Designing an antibody Fv against a Pseudomonas LuxR-type domain

The target was a Pseudomonas protein containing a LuxR-type helix-turn-helix domain, a fold associated with DNA binding. The site comprised helical surfaces and a short connecting loop.

Target sequence: MYRSTTASIQPLPAQVSFQPQECKQPHAIKLTAREKEVLQWSAIGKSSWEIAQIVDCTEAGVNYHFCNIRRKFGVRSRWIAMVMALEQGLIQTP

Starting Fv: VH: QVQLQQSGPGLVKPSQTLSLTCTVAGGSISERFVKWSWIRQPAGKGLEWIGRILPGVSTNYNPSLKSRVTISVDTSKNQFSLRLSSVTAEDTAVYYCARTISNREKNLPRMDVWGKGTTVTVSS VL: AIRMTQSPSSLSASVGDRVTITCQASQDVLGDLNWYQQKPGKAPKLLIYVASKLHTGVPSRFSGSGFGTDFTFTISSLQPEDIATYYCQQSLGYPLTFGQGTKLEIK

Predicted structure:
């Protein structure tokens, strides 16, 4: 093969009629009911241990939910995830 | 030594509201971090969690029932209650109340005390 | 909702047999799984919590193990009073959900 290194070809797609692709809305972050609950309590200032006392799962379970929350928002910090959730209306201000 | 004493009518007409009460004996309904739950079981079938209340803190409901369910507490009577509106024959079941506890150190939640159940029939 | 699937749905065994019931979750529930016993006409009774911890007063012939999605409940030597339906229940996600039950009978 061949790799064409020519800056020359591009096609192109010019020939391919690029129908405008419909602009997709950003994927809305969907939090589970338990994820919303643990994040809401965290926004109030509760630790994972305190949250576990309030909800019906273990502290490990609470930490698991925060891990999923961080993954869904693509962040490493609960604080950033909480701010993003507040900005998106997924949880209520304390 | 906590015991749960259930009361409420066993027959409810369609479209009406089912109302059940569970009285806590041998303990306080306001004990910190203790949750009070309702579970139901249609004849010959499995268990379905309806919801639970942590008094003064939070209430959670099964999404399948959320629009029709209210769980409330009356601390002066040491009771919690279930209201299920707009009932149909599909709501015929044995209804249980239960206590959910956890250990302070490890928070190991479980439903350790159950009421004896109330058979509710929805029929004309 | 997290679906909990028990196997088998029913079984018969002789007194003294080792009985094993499994429970599989449709997604990871960590160790947040409880086991209940329900005798005919009675309310459920807690046997095991957080996968493997024996509730107070429960005979030592009952045990549980597992983590994640696959859990096992064992009766090491079946007794006549163990006739019941057994349920697993997860508490990691809402709604809290139970397995469909395993009916255990004595031959």
């Amino acid at each position: 093969m061949y790799r064409s290194t020519t800056a020359s070809i591009q096609p192109l797609p010019a020939q391919v009629s690029f129908q405008p692709q419909e602009c997709k809305q950003p994927h809305a972050i969907k939090l589970t009911a338990r994820e919303k609950e643990v994040l809401q309590w965290s926004a109030i200032g509760k630790s994972s241990w305190e949250i576990a006392q309030i909800v019906d799962c273990t502290e490990a379970g609470v930490n698991y939910h925060f891990c999923n929350i961080r993954r869904k928002f693509g962040v490493r910090s609960r604080w950033i995830a909480m701010v993003m959730a507040l900005e998106q209306g997924l949880i209520q201000t304390p | 030594q906590v015991q749960l004493q259930q009361s409420g009518p066993g027959l409810v007409k369609p479209s009406q509201t089912l109302s059940l009460t569970c009285t806590v004996a041998g303990g306080s309904i306001s004990e910190r971090f203790v949750k009070w739950s309702w579970i139901r079981q249609p004849a010959g079938k499995g268990l379905e969690w309806i919801g639970r209340i942590l008094p003064g803190v939070s209430t959670n409901y099964n999404p399948s029932l959320k629009s029709r369910v209210t769980i409330s507490v009356d601390t002066s009577k040491n009771q919690f209650s279930l209201r299920l509106s707009s009932v149909t024959a599909e709501d015929t079941a044995v209804y249980y109340c239960a206590r959910t506890i956890s250990n302070r150190e490890k928070n190991l939640p479980r439903m350790d005390v159950w009421g004896k159940g109330t058979t509710v029939t929805v029929s004309s | 909702a997290i679906r909990m699937t028990q196997s088998p749905s029913s079984l018969s065994a002789s007194v003294g047999d080792r009985v094993t019931i499994t429970c599989q979750a449709s997604q990871d529930v960590l160790g947040d799984l409880n086991w209940y016993q329900q005798k005919p006409g009675k309310a459920p009774k807690l046997l095991i919590y957080v996968a493997s911890k024996l509730h107070t007063g429960v005979p030592s012939r009952f045990s549980g193990s597992g983590f994640g999605t696959d859990f096992t409940f064992t009766i090491s030597s079946l007794q006549p009073e163990d006739i019941a339906t057994y349920y697993c229940q997860q508490s990691l996600g809402y709604p809290l959900t139970f397995g469909q039950g395993t009916k255990l009978e004595i031959k």

All structures and binding effects were predicted rather than measured, and could be mistaken. H: and L: mark the antibody's heavy and light chains, and unprefixed residues belong to the target. Numbering runs sequentially along each chain. Each trial was compared with the parent, the best design up to that point.

Trial 1, H:F33L/L:G93A/L:Y94H, weakened predicted affinity. In the parent, H:Phe33 lay against Gln53, L:Gly93 grazed Arg34, and L:Tyr94 packed on Ala33 and Arg34 while hydrogen-bonding to Glu37. The variant could not be placed reliably on the target, so the responsible mutation remained unknown.

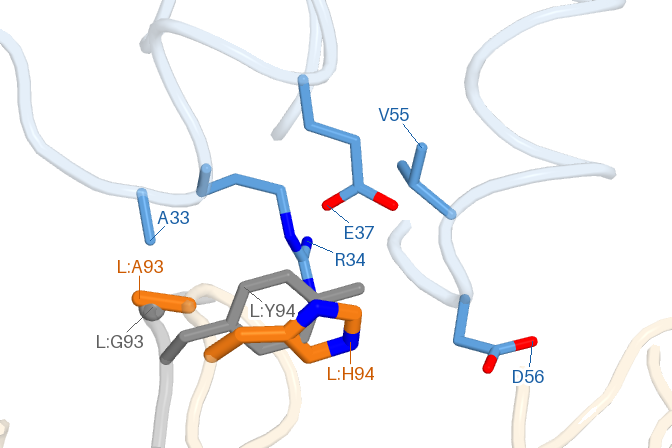
L:Y94H and L:G93A near Ala33, Arg34 and Glu37, with old side chains gray, new ones orange and target residues blue. Throughout, dashed lines are the polar contacts of just the one model drawn; only those that persist from model to model count as bonds in the text.

After H:F33Y/H:R52K/L:S91A in trial 2, the binder was expected to bind about as before. H:Arg52 had formed salt bridges with Glu37 and Asp56; lysine kept the Asp56 bridge and hydrogen-bonded to the Val55 backbone. H:Tyr33 added packing on Ile54, while L:Ala91 lost serine's hydrogen bond to the Asp56 backbone. Gains and losses may have cancelled, and the parent was retained.

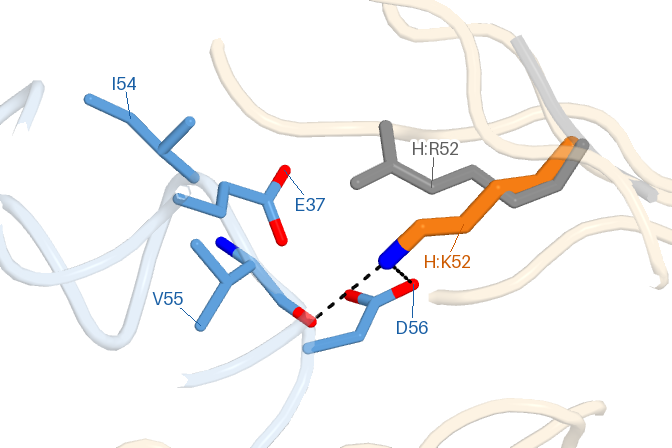
H:R52K beside Glu37, Val55 and Asp56.

With L:L92W in trial 3, the binder was predicted to bind far worse. L:Leu92, in CDR-L3, had nestled against Gly61, Tyr64 and His65, its backbone hydrogen-bonded to Arg34 and His65. No credible complex emerged with tryptophan, whose indole was probably too large for this space against the helix.

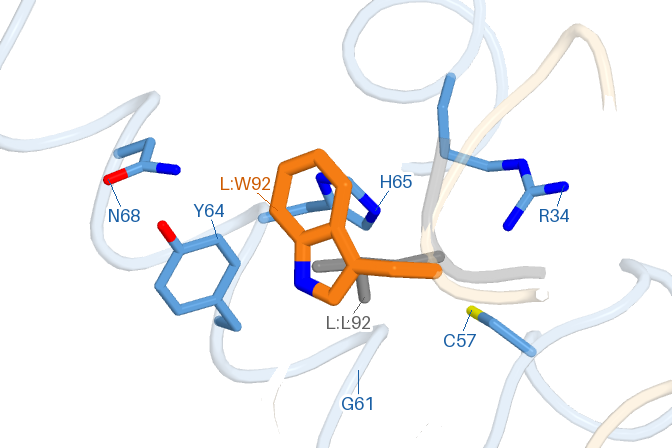
L:L92W overlaid on the parent's pose near Gly61, Tyr64 and His65.

Swapping in H:L108E/L:S91L/L:L92V in trial 4 gave a weaker predicted binder. L:Val92 preserved the backbone hydrogen bonds and the Tyr64 contact but no longer packed on Gly61 or His65, suggesting that it was too short. However, L:Leu91 also exchanged the Asp56 hydrogen bond for a backbone bond to Arg34, and H:Glu108 lost leucine's slight touch on Thr58, so the cause was not isolated.

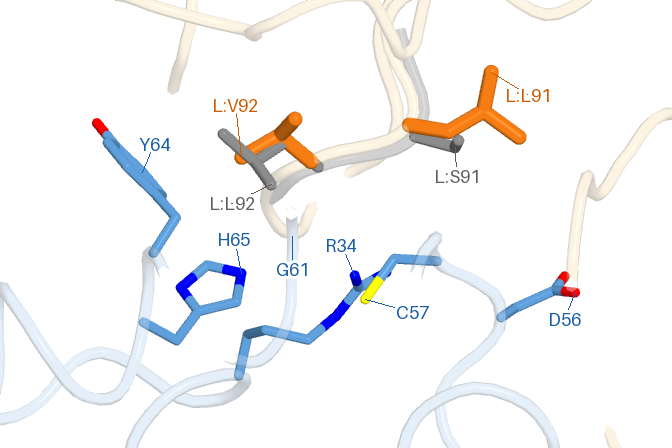
L:L92V and L:S91L among Arg34, Asp56, Tyr64 and His65.

Trial 5, H:R52E/H:N107D/L:D28N, was computed to be far worse than the parent. Its binding geometry was unresolved. Glutamate at H:52 would face Glu37 and Asp56, plausibly turning attraction into repulsion. The other mutations may also have contributed, since H:Asn107 had hydrogen-bonded to the backbone of Ala52 and Cys57, and L:Asp28 had rested on Tyr64.

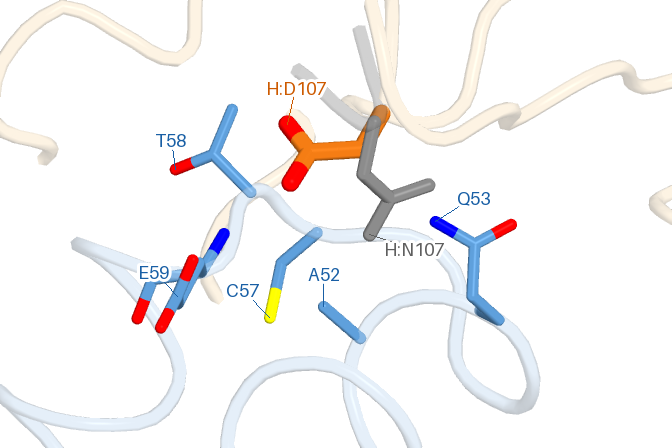
H:N107D overlaid on the parent's pose near Ala52, Gln53 and Cys57.

In trial 6, H:K35F/L:D32M/L:Y94E was predicted to be a large impairment. H:Lys35 had paired with Asp56 and hydrogen-bonded to the Gln53 backbone, while L:Asp32 had bonded to both the side chain and backbone of Thr58. Phenylalanine and methionine could not be expected to replace these polar interactions, and L:Glu94 would bring another acid near Glu37. No dependable pose was available to separate these explanations.

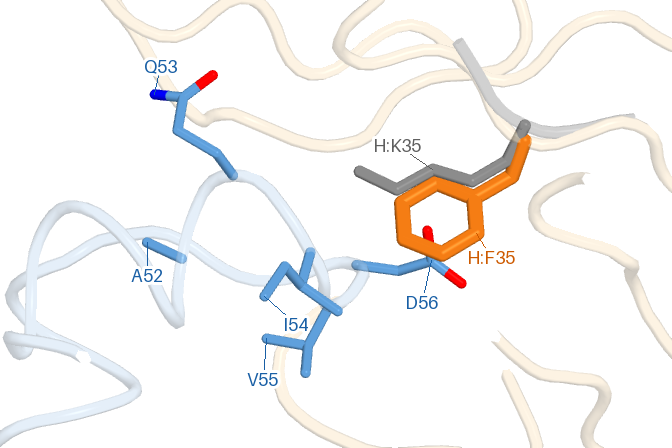
H:K35F overlaid on the parent's pose near Gln53, Ile54 and Asp56.

Trial 7, H:K35Y/L:D32N/L:L92M, sharply reduced predicted affinity. Again an aromatic ring replaced the lysine facing Asp56, and again the complex was uncertain. Asparagine could in principle still bond to Thr58, but methionine lacked the branched shape that had fitted against Tyr64 and His65. Any of these changes could have mattered.

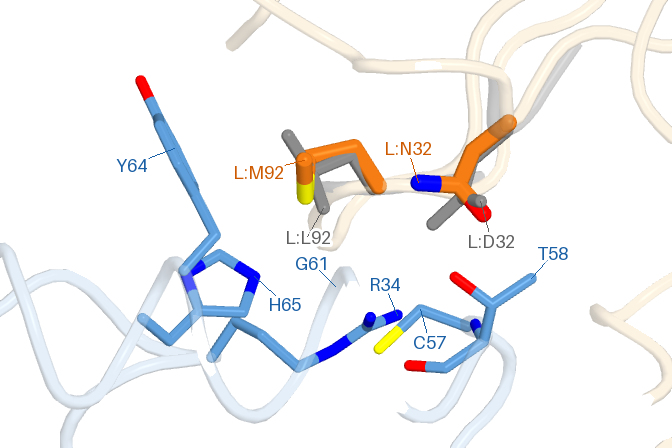
L:L92M and L:D32N overlaid on the parent's pose near Thr58, Tyr64 and His65.

After H:T59I/H:E105R/L:Y94L in trial 8, the binder was predicted to bind more tightly. L:Leu94 kept the packing on Ala33 and Arg34 but gave up tyrosine's hydrogen bond to Glu37, which therefore appeared dispensable. H:59 made no consistent contact before or after, and H:105 still only brushed Trp49. These contacts did not explain the gain or single out a mutation. All three were carried into the new parent.

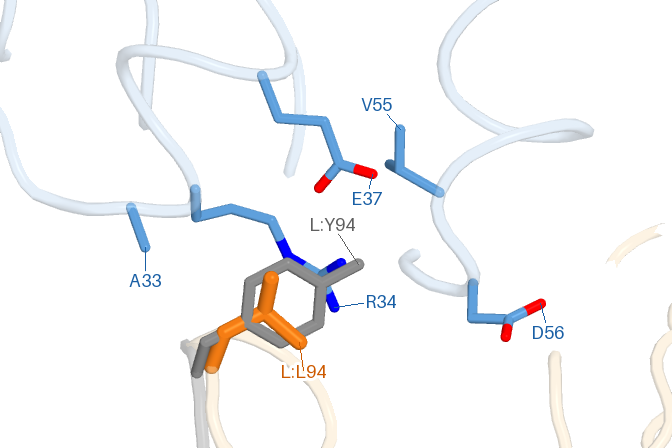
L:Y94L beside Ala33, Arg34 and Glu37.

With H:N103L in trial 9, the binder was expected to bind worse. Both asparagine and leucine made only marginal contact with Gln53. Elsewhere, H:Asn60 lost a hydrogen bond to Glu37 and H:Lys35 gained one to the Val55 backbone. The hydrophobic replacement may have disturbed CDR-H3 indirectly.

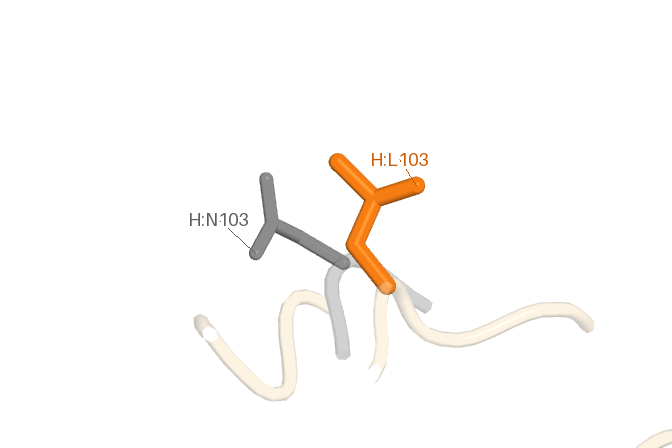
H:N103L, with no target residue near enough to be drawn.

Introducing H:N60Q/H:N107Y/H:P109D in trial 10 left a much weaker predicted binder. H:Asn60 had bonded to Glu37, H:Asn107 had packed on Ala52 and Gln53, and H:Pro109 had lain across Asp56, Cys57 and Thr58. The variant had no trustworthy placement. Tyrosine may have crowded the site, while aspartate would remove proline's rigidity and place negative charge near Asp56.

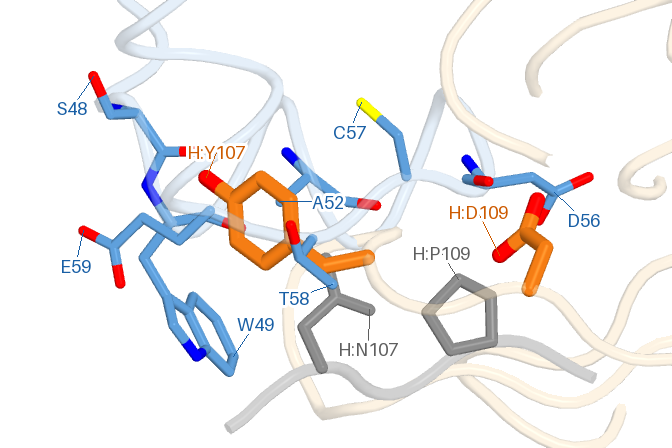
H:N107Y and H:P109D overlaid on the parent's pose near Ala52, Asp56 and Thr58.

Trial 11, L:S91T, was computed to bind better than the parent. In that parent, L:Ser91 bonded to Arg34 through its backbone. Threonine kept this bond and restored the one to the Asp56 backbone, while L:Val50 came to pack on Thr58. Its extra methyl group may have held the hydroxyl in a favorable orientation. This variant became the parent.

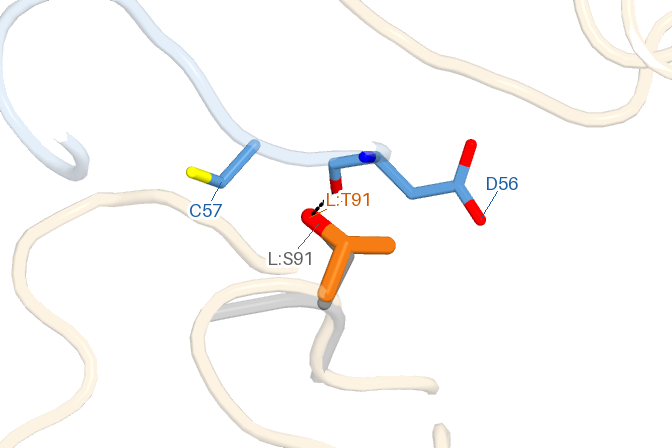
L:S91T beside Asp56 and Cys57.

In trial 12, H:N103D/L:D32Q/L:H55Q made little difference to predicted binding. L:Gln32 preserved aspartate's hydrogen bonds to Thr58 and added packing on Cys57, suggesting that this position needed hydrogen bonding more than charge. H:103 kept a backbone bond to Gln53, and L:55 stayed out of contact. H:Lys35 regained its Asp56 salt bridge, but H:Pro109 and L:Val50 left Thr58. The mutations were not kept.

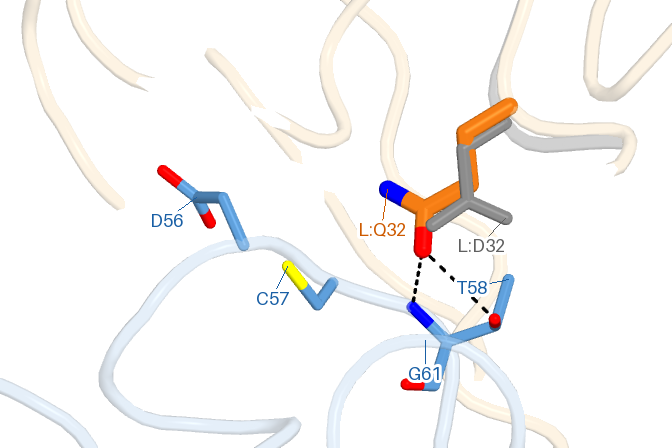
L:D32Q beside Cys57 and Thr58.

Trial 13, H:S58T, lowered predicted affinity. Serine had skimmed Trp41 and Ile54, and threonine added only a faint contact with Glu37. Across the interface, L:Thr91 lost its Asp56 bond and H:Pro109 its packing on Thr58, although H:Lys35 paired with Asp56. The branched side chain may have shifted the fit of the whole Fv.

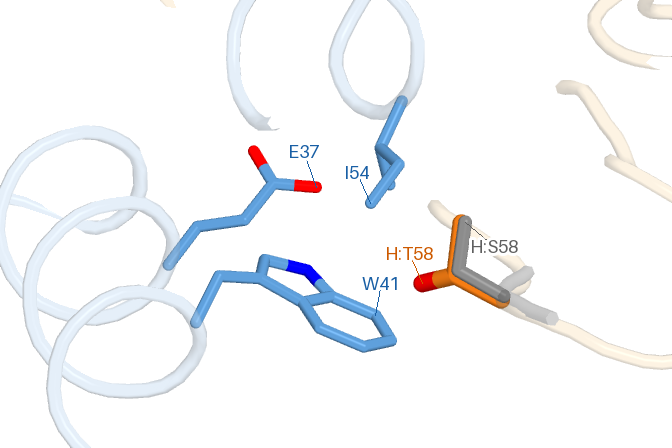
H:S58T near Glu37, Trp41 and Ile54.

After H:F33V/H:L54I/L:L30V in trial 14, the binder was expected to bind much as before. L:Val30 still packed on Ala60 and Tyr64, whereas H:Val33 and H:Ile54 loosened the contacts with Gln53 and Ile54, respectively. L:Thr91 again lost its Asp56 bond, but CDR-H3 rearranged its hydrogen bonds to Trp49, perhaps compensating. The parent was unchanged.

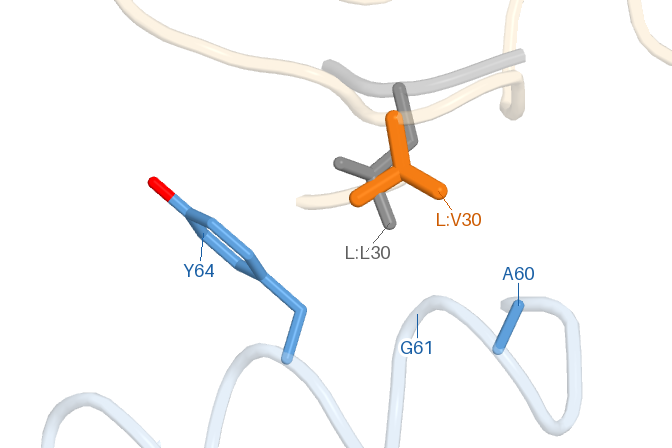
L:L30V beside Ala60, Gly61 and Tyr64.

With L:S52N in trial 15, the binder was predicted to bind about equally well. Neither side chain at this CDR-L2 position engaged the target consistently. H:Asn107 gained a hydrogen bond to Trp49 without evident benefit, and the mutation was dropped.

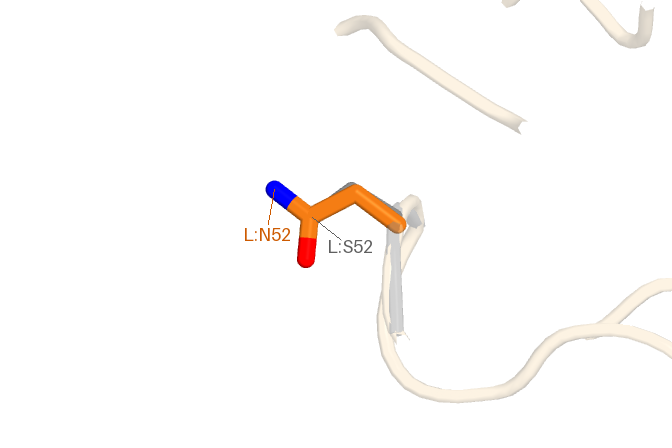
L:S52N, with no target residue within drawing distance.

The best design was that of trial 11, carrying H:T59I/H:E105R/L:S91T/L:Y94L. It was predicted to bind far better than the starting Fv, although its interface was modelled with only moderate confidence.

Final Fv: VH: QVQLQQSGPGLVKPSQTLSLTCTVAGGSISERFVKWSWIRQPAGKGLEWIGRILPGVSINYNPSLKSRVTISVDTSKNQFSLRLSSVTAEDTAVYYCARTISNRRKNLPRMDVWGKGTTVTVSS VL: AIRMTQSPSSLSASVGDRVTITCQASQDVLGDLNWYQQKPGKAPKLLIYVASKLHTGVPSRFSGSGFGTDFTFTISSLQPEDIATYYCQQTLGLPLTFGQGTKLEIK

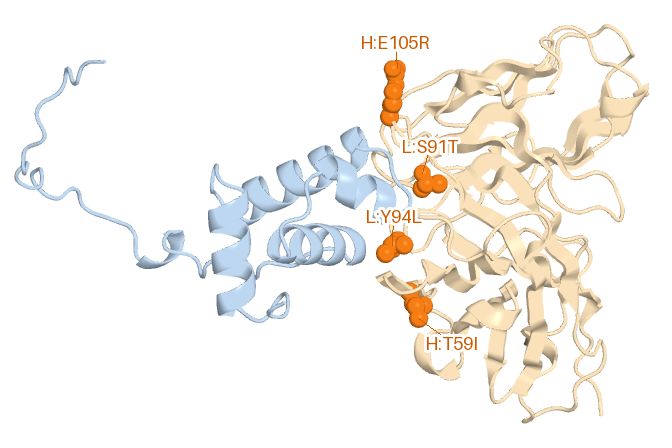
The final complex, with the target pale blue, the binder pale orange and side chains differing from the start as orange spheres.

The predictions favored polar groups around the Val55 to Thr58 loop and compact hydrophobic groups against the neighboring helices. On the heavy chain, this meant a basic residue at H:52 facing Glu37 and Asp56, lysine at H:35 by the Gln53 backbone, asparagine at H:107 against Ala52 and Gln53, and proline at H:109 across the loop. On the light chain, it meant threonine at L:91 by Asp56, aspartate or glutamine at L:32 for Thr58, leucine at L:92 against Gly61, Tyr64 and His65, and aliphatic residues at L:30 and L:94.

The clearest mutations to avoid, each tested alone, were tryptophan at L:92, leucine at H:103 and threonine at H:58. Aromatic residues at H:35 or H:107 and new acids near Glu37 or Asp56 were also disfavored, though only in combination with other changes.